Client: What chemical problem does this site on the arsenical resistance operon repressor from Pseudomonadota pose?

Consultant: Its helices present aromatic and aliphatic side chains bordered by charged ones. A binder has to cover that oily surface while leaving polar groups with water or a partner.

Client: Here is the target: MDTQALFDALVDSTRRRILALLANQGELCVCELTAALDEIQPKISRHLGVLKDAGLVSSRREGTWMHYRLAAALPRWAVTLLALLPEAAVPELRTDLKRLKSMSGRPERTLA

And the starting design, an 81-residue minibinder: MSEKQKRNRKIAKDMLLEMIKELGNPDFEKFANEIISNPDWLELLGMLIENARKSPKKMSKKEIKELEKEMFEFYYKEQNQ

In silico complex, binder last:
Amino acid sequence: MDTQALFDALVDSTRRRILALLANQGELCVCELTAALDEIQPKISRHLGVLKDAGLVSSRREGTWMHYRLAAALPRWAVTLLALLPEAAVPELRTDLKRLKSMSGRPERTLA
Amino acid sequence: MSEKQKRNRKIAKDMLLEMIKELGNPDFEKFANEIISNPDWLELLGMLIENARKSPKKMSKKEIKELEKEMFEFYYKEQNQ
């Protein structure tokens, strides 16, 4: 990952919203991100591709769906910078989370 | 350009210019000028600085400068591989 790629990835508000959702939830599939952001899947998939190429997220396949999470190997300064995003640069996070929690067909989660 | 965008860019630019003077490092100056020359990057940095100062974890100005210095040091090592 290089610093320029990180900045270029973060200037787009949709990509900041994706990162904030992943930071909050841990791992999400494309369908969950699509519902949370209230967007079309091709747009979300394109943004996820940009984030993956920048080294900010990693993916895994489970069944027919791709699942995404924040990359494990981020430098500490990048982790700190991403932690600053939600309140300053992602005012939509509460609303996005509401959509995520109310969507139908979401994979079941084990409650603590 | 909105007043919020102007403020964010000024906050980021002022901090980077202070650090150029404080560090006296030509490689840091080059790094800082790359950010200053990109309005979208400068705006993003300003938003992050503002949040860091106002968030529940309220980073001090000094702590924010240290974070930016860590980012520069990572960038510099990549350039000199």

Consultant: All structures and binding changes here are computed, not measured. Each round mutates the best design so far, which we call the reference.

Client: Round one makes Leu48→Val and Phe74→Asp. Binder Leu48 touches target Leu81, Leu84 and Leu85, and binder Phe74 meets target Pro75 and Trp77. True or false: binding changes very little.

Consultant: False; predicted binding deteriorates sharply, and no reliable complex emerges. Shortening one hydrophobic side chain and putting a charge in place of another probably leaves the site poorly covered. The start remains the reference.

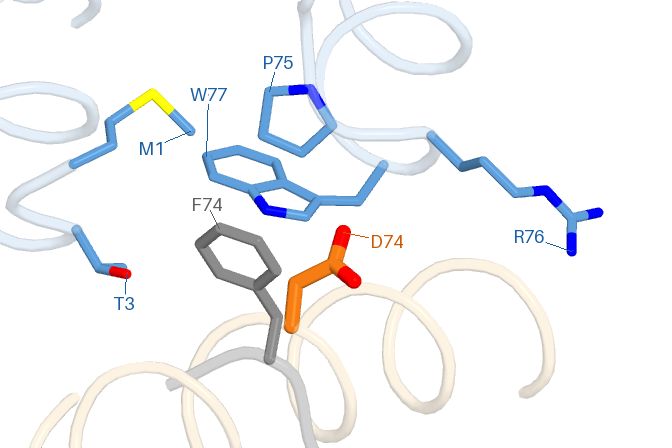
Phe74→Asp near target Pro75, Arg76 and Trp77, with the old side chain gray, the new one orange and target residues blue. Throughout, dashed lines are the polar contacts of just the one model drawn; the text follows the consensus of the predictions, so the two can differ.

Client: Round two makes Glu34→Met in helix 2 and Leu45→Phe in helix 3, where neither old residue has a steady target contact. I need a binder at least as good as the reference. Does this clear that bar?

Consultant: Yes, it is predicted to surpass it. Met34 reaches target Gln4, and Phe45 meets target Phe7, which binder Leu44 releases. Aromatic packing may help, though either mutation could be responsible. Both carry forward.

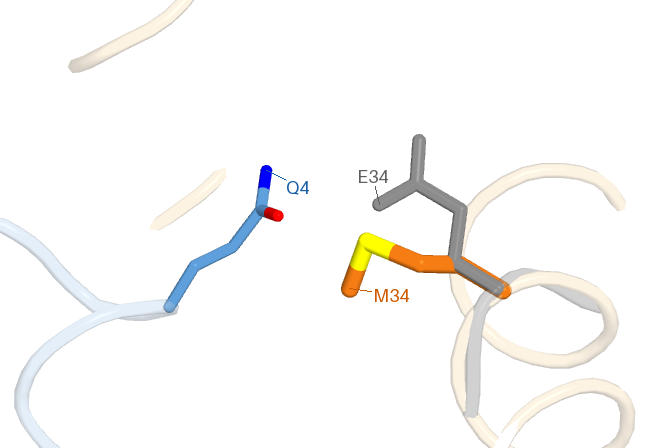
Glu34→Met beside target Gln4.

Client: Round three makes Ser55→Asp and Glu70→Met. The loop serine grazes target Glu87, and the helix 4 glutamate forms a salt bridge with target Arg76. Does this variant bind less or more avidly?

Consultant: Far less avidly, by prediction, with no dependable placement. The aspartate may repel target Glu87, and methionine cannot keep the salt bridge, but their effects are not separated.

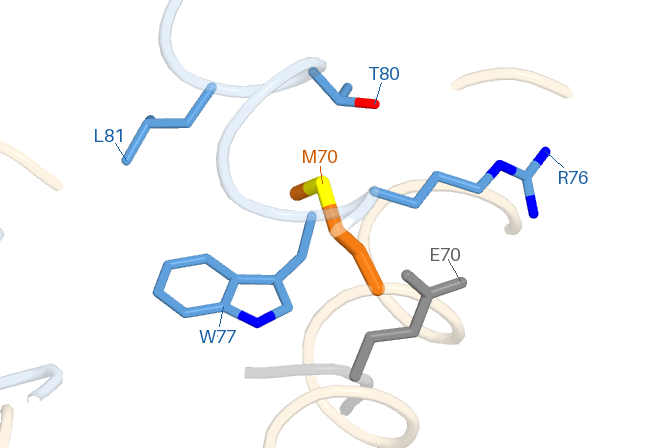
Glu70→Met near target Arg76, Trp77 and Thr80.

Client: Round four makes Ser55→Ala, again beside target Glu87, and Lys61→Asp, at a helix 4 position without steady target contact. What is your verdict?

Consultant: Very favourable; computed binding goes up greatly, and both mutations join the reference. Neither new residue holds the target, so direct contacts don't explain it. Elsewhere, binder Phe31 and Met47 gain target Phe7 and Arg16 respectively, and binder Tyr75 hydrogen-bonds to target Gln4. The binder may settle differently.

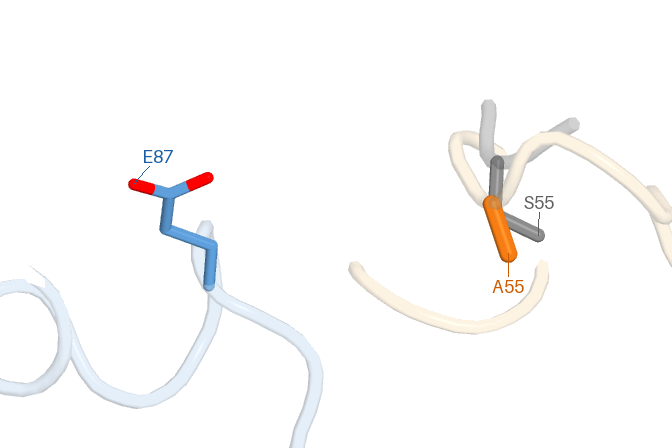
Ser55→Ala beside target Glu87.

Client: Round five makes Ala52→Lys and Glu78→Ser. The alanine rests on target Leu84, while the glutamate hydrogen-bonds to target Thr3 close to the acidic Asp2. Is this a stronger binder?

Consultant: No, it is predicted to be much weaker, with no trustworthy binding arrangement. Lysine may crowd the leucine, and serine may be too short to keep those hydrogen bonds.

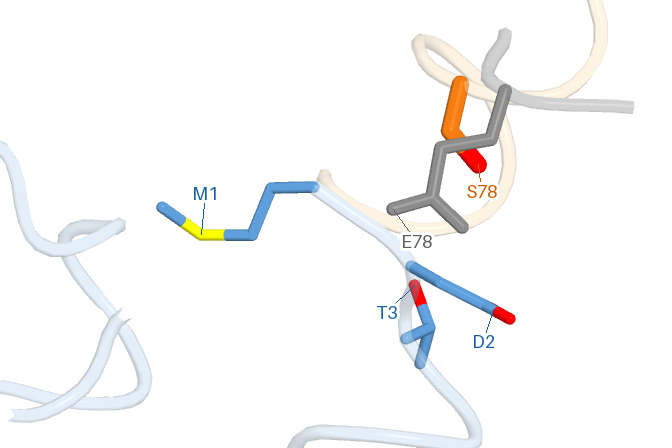
Glu78→Ser near target Met1, Asp2 and Thr3.

Client: Round six makes Met47→Phe and Leu48→Met in helix 3. Met47 touches target Arg16, and Leu48 touches target Leu81 and Leu84. Say whether this hurts or helps.

Consultant: Neither; modelled binding is about level. Phe47 adds target Leu85 and Ala89, while Met48 keeps only target Leu81. Gains and losses may cancel, and the reference stays.

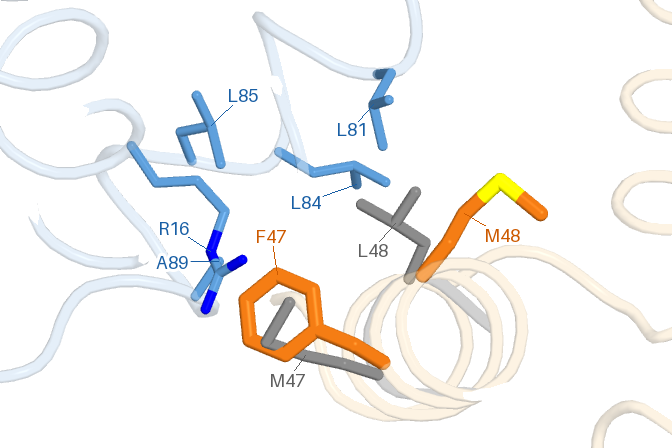
Met47→Phe and Leu48→Met among target Arg16, Leu81, Leu84, Leu85 and Ala89.

Client: Round seven makes Glu68→Phe and Glu70→Gln in helix 4. Glu68 has no steady target partner, and Glu70 pairs with target Arg76. True or false: binding barely changes.

Consultant: False; predicted binding improves, and both mutations are kept. Gln70 lies against target Trp77, while Phe68 makes no lasting contact. Binder Ile35 also gains target Phe7. The salt bridge appears dispensable, and less charge beside this hydrophobic patch may help.

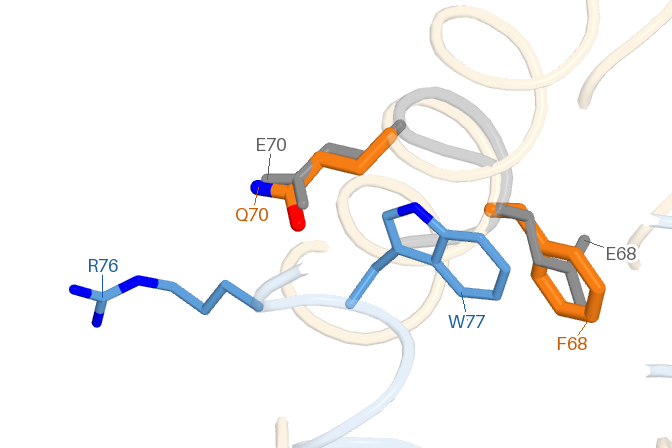
Glu70→Gln and Glu68→Phe with target Arg76 and Trp77.

Client: Round eight makes Met34→Glu and Asp40→Ile, replacing residues that touch target Gln4 and Val11 respectively. Does it at least match the reference?

Consultant: No, its predicted binding falls far short. Ile40 still meets target Val11, but Glu34 loses its contact, and binder Phe31 and Ile35 leave target Phe7. That suggests helix 2 loosens, though either mutation could cause it.

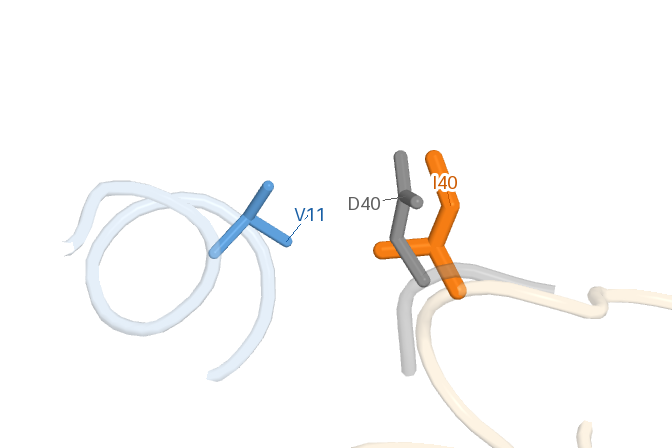
Asp40→Ile beside target Val11.

Client: Round nine makes Met47→Trp and Leu48→Ile. Met47 now touches target Ala89, and Leu48 touches target Leu84 and Leu85. Is binding less or more avid?

Consultant: About equally avid in the model, so the reference stands. Trp47 spans target Arg16, Leu85 and Ala88, while Ile48 shifts to target Leu81. Again, a broad ring may offset what its neighbour gives up.

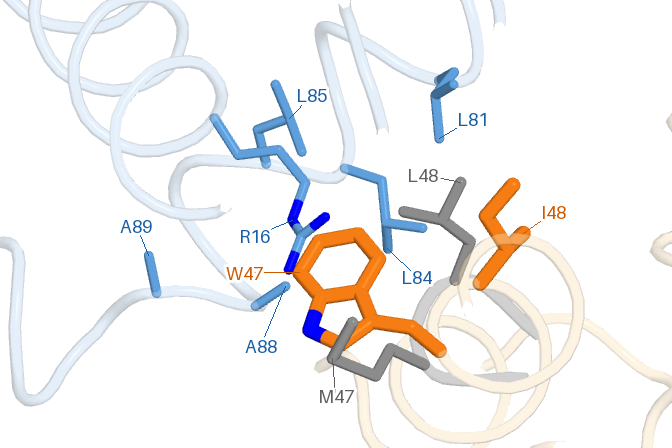
Met47→Trp and Leu48→Ile among target Arg16, Leu81, Leu84, Leu85 and Ala88.

Client: Round ten makes Tyr75→Phe and Glu78→Asp. Both old residues touch target Thr3, and the glutamate hydrogen-bonds to it. What verdict would you give?

Consultant: Unfavourable; computed binding goes down. Phe75 touches target Met1, Asp2, Thr3, Leu6 and Trp77, but Asp78 only brushes target Met1. The hydrogen bonds lost with the shorter acid probably outweigh the wider packing.

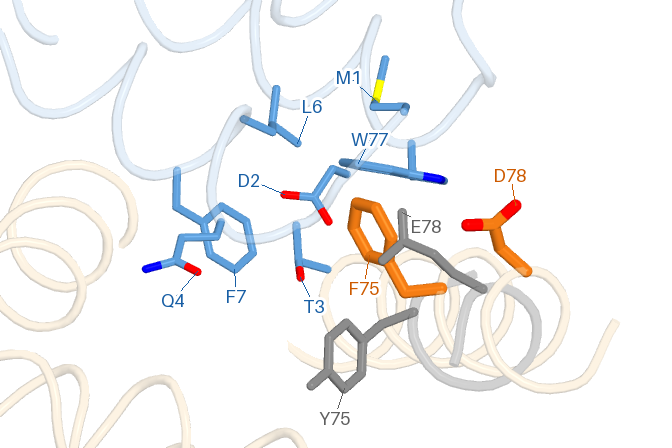
Tyr75→Phe and Glu78→Asp near target Met1, Asp2, Thr3, Leu6 and Trp77.

Client: Round eleven makes Leu44→Glu and Phe74→Asp. The leucine sits on target Leu10, and the ring on target Met1, Pro75 and Trp77. Is this variant stronger than the reference?

Consultant: No, far weaker by prediction, and its position on the target is uncertain. Both carboxylates would face nonpolar groups, where shedding water is probably too costly.

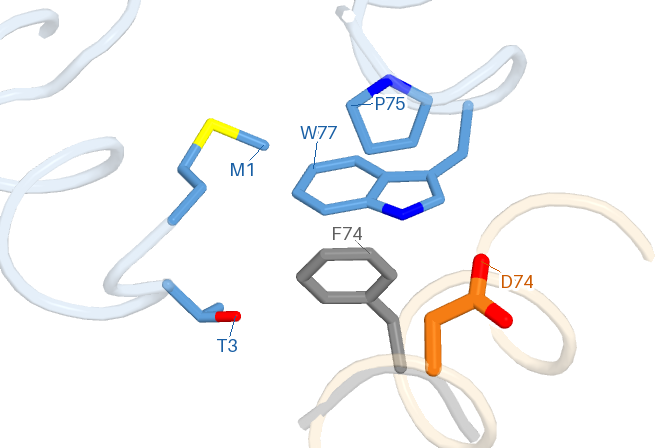
Phe74→Asp, laid onto the reference pose, near target Met1, Pro75 and Trp77.

Client: Round twelve makes Asn51→Leu and Met71→Tyr. Asn51 hydrogen-bonds to the backbone of target Leu84 and Pro86 and touches target Ala88. Met71 sits among target Phe7, Trp77 and Leu81. Does this hurt or help?

Consultant: It hurts predicted binding badly. Leu51 keeps only target Ala88, and Tyr71 only target Trp77. Leucine's side chain cannot hydrogen-bond, and a rigid ring may not fit where flexible methionine does.

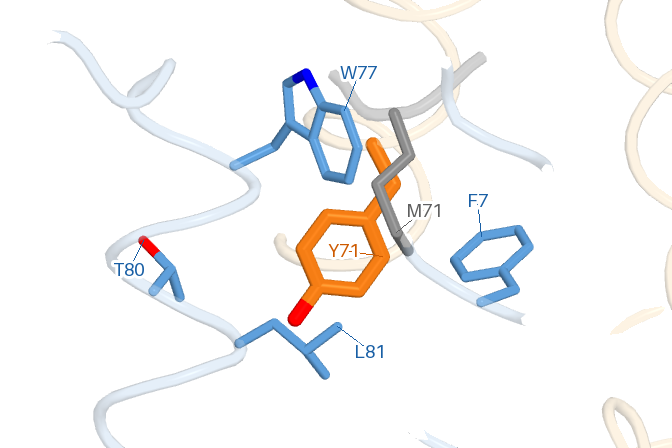
Met71→Tyr among target Phe7, Trp77, Thr80 and Leu81.

Client: Round thirteen makes Gln70→Tyr and Phe74→Thr. Both old residues meet target Trp77, and the ring also covers target Met1 and Pro75. True or false: binding changes little.

Consultant: False; modelled binding deteriorates greatly. Tyr70 moves to target Thr80. Thr74 touches target Arg76 and Trp77, hydrogen-bonding to the latter's backbone, while binder helix 2 loses target Gln4 and Phe7. The new bond apparently cannot repay the lost packing.

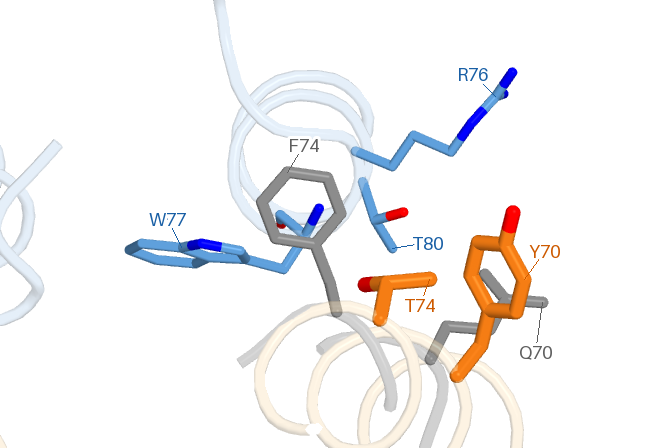
Phe74→Thr and Gln70→Tyr near target Arg76, Trp77 and Thr80, with the old binder laid onto the new pose.

Client: Round fourteen makes Ile35→Tyr and Leu67→Met. Ile35 touches target Phe7, and Leu67 touches target Trp77, Thr80 and Leu81. Does this meet the bar set by the reference?

Consultant: No, it is predicted to fall far below it. Both new residues keep those partners, but binder Phe31 and Phe45 lose target Phe7. The bulkier tyrosine may displace them, although the methionine could contribute.

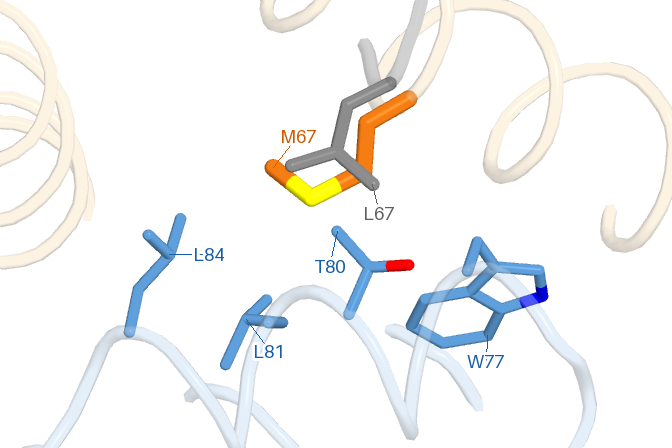
Leu67→Met near target Trp77, Thr80, Leu81 and Leu84.

Client: Round fifteen makes Phe31→Asp and Leu48→Arg. Phe31 leans on target Phe7, and Leu48 on target Leu84 and Leu85. Does it bind less or more avidly?

Consultant: Much less avidly, by prediction, with no convincing complex. Both mutations put charge into hydrophobic contacts, a likely penalty, and the arginine might also repel target Arg16.

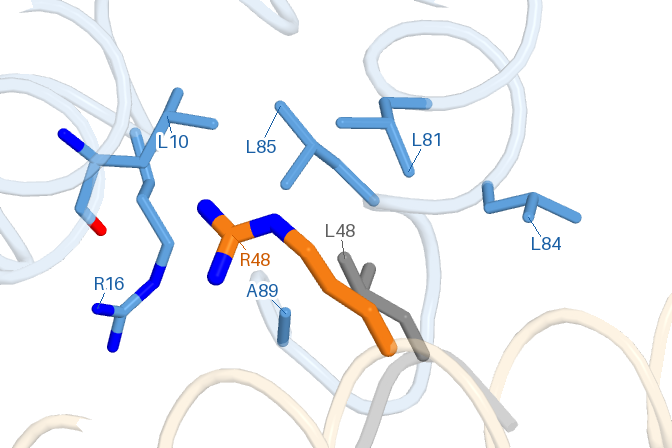
Leu48→Arg, laid onto the reference pose, near target Arg16, Leu81, Leu84 and Leu85.

Client: Round sixteen makes Met71→Tyr and Glu78→Tyr. The methionine contacts target Phe7, Trp77 and Leu81, and the glutamate hydrogen-bonds to target Thr3. Your verdict?

Consultant: Strongly unfavourable; expected binding drops steeply, and the structure is too uncertain to assign contacts. Crowding at binder position 71 and lost hydrogen bonds at 78 are both plausible.

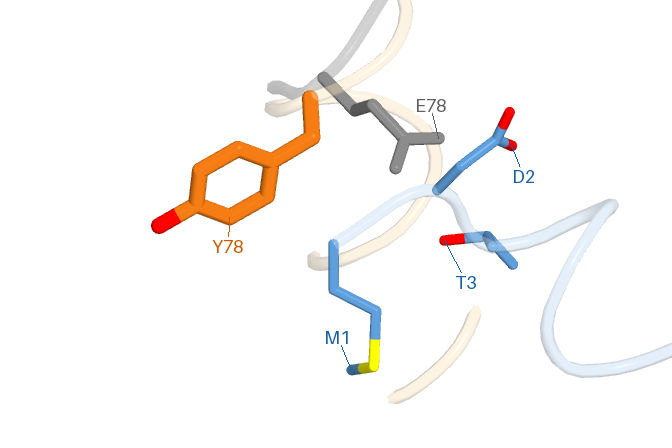
Glu78→Tyr, laid onto the reference pose, near target Met1, Asp2 and Thr3.

Client: Round seventeen makes Met47→Leu and Phe74→Met. Met47 touches target Ala89, and Phe74 touches target Met1, Pro75 and Trp77. Is this a stronger binder?

Consultant: No, it is predicted to be far weaker. Leu47 merely skims target Arg16, and Met74 retains only target Trp77. Both are hydrophobic, so shape probably matters as well.

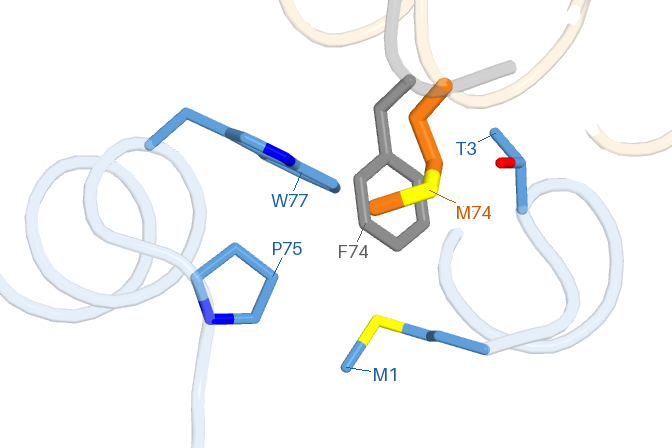
Phe74→Met near target Met1, Pro75 and Trp77.

Client: Which design is best overall?

Consultant: The one from round seven, predicted to bind far better than the start, with a confidently modelled interface. It carries Glu34→Met, Leu45→Phe, Ser55→Ala, Lys61→Asp, Glu68→Phe and Glu70→Gln.

Its sequence is: MSEKQKRNRKIAKDMLLEMIKELGNPDFEKFANMIISNPDWLELFGMLIENARKAPKKMSDKEIKELFKQMFEFYYKEQNQ

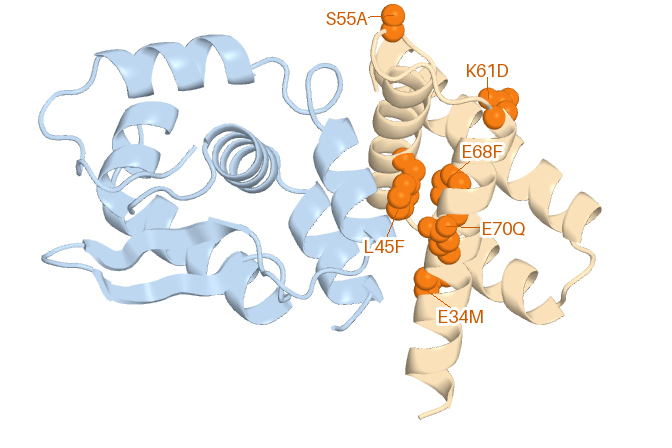
The whole final complex, with the target pale blue, the binder pale orange and side chains that differ from the start as orange spheres.

Client: What does this target want from a binder?

Consultant: The predictions favour a closely fitted hydrophobic face, though paired mutations make each position's role an inference. Binder Phe31, Ile35, Trp41 and Phe45 surround target Phe7, with binder Met34 on target Gln4. Binder Leu44 covers target Leu10, and binder Leu48 and the small Ala52 meet target Leu84. Around target Trp77, the favoured binder set is aliphatic Leu67, neutral Gln70, flexible Met71 and aromatic Phe74.

At the edges, they favour polar side chains with enough reach to hydrogen-bond: binder Asn51 to the target backbone, and binder Glu78 to target Thr3. Binder Ala55 and Asp61 are favoured together despite making no steady contact.

Binder positions 47 and 48 tolerate an aromatic paired with methionine or isoleucine, without predicted gain. The predictions argue against charges in the hydrophobic face, tyrosine at binder positions 35 or 71, a shorter side chain at 78, and giving up the ring at 74.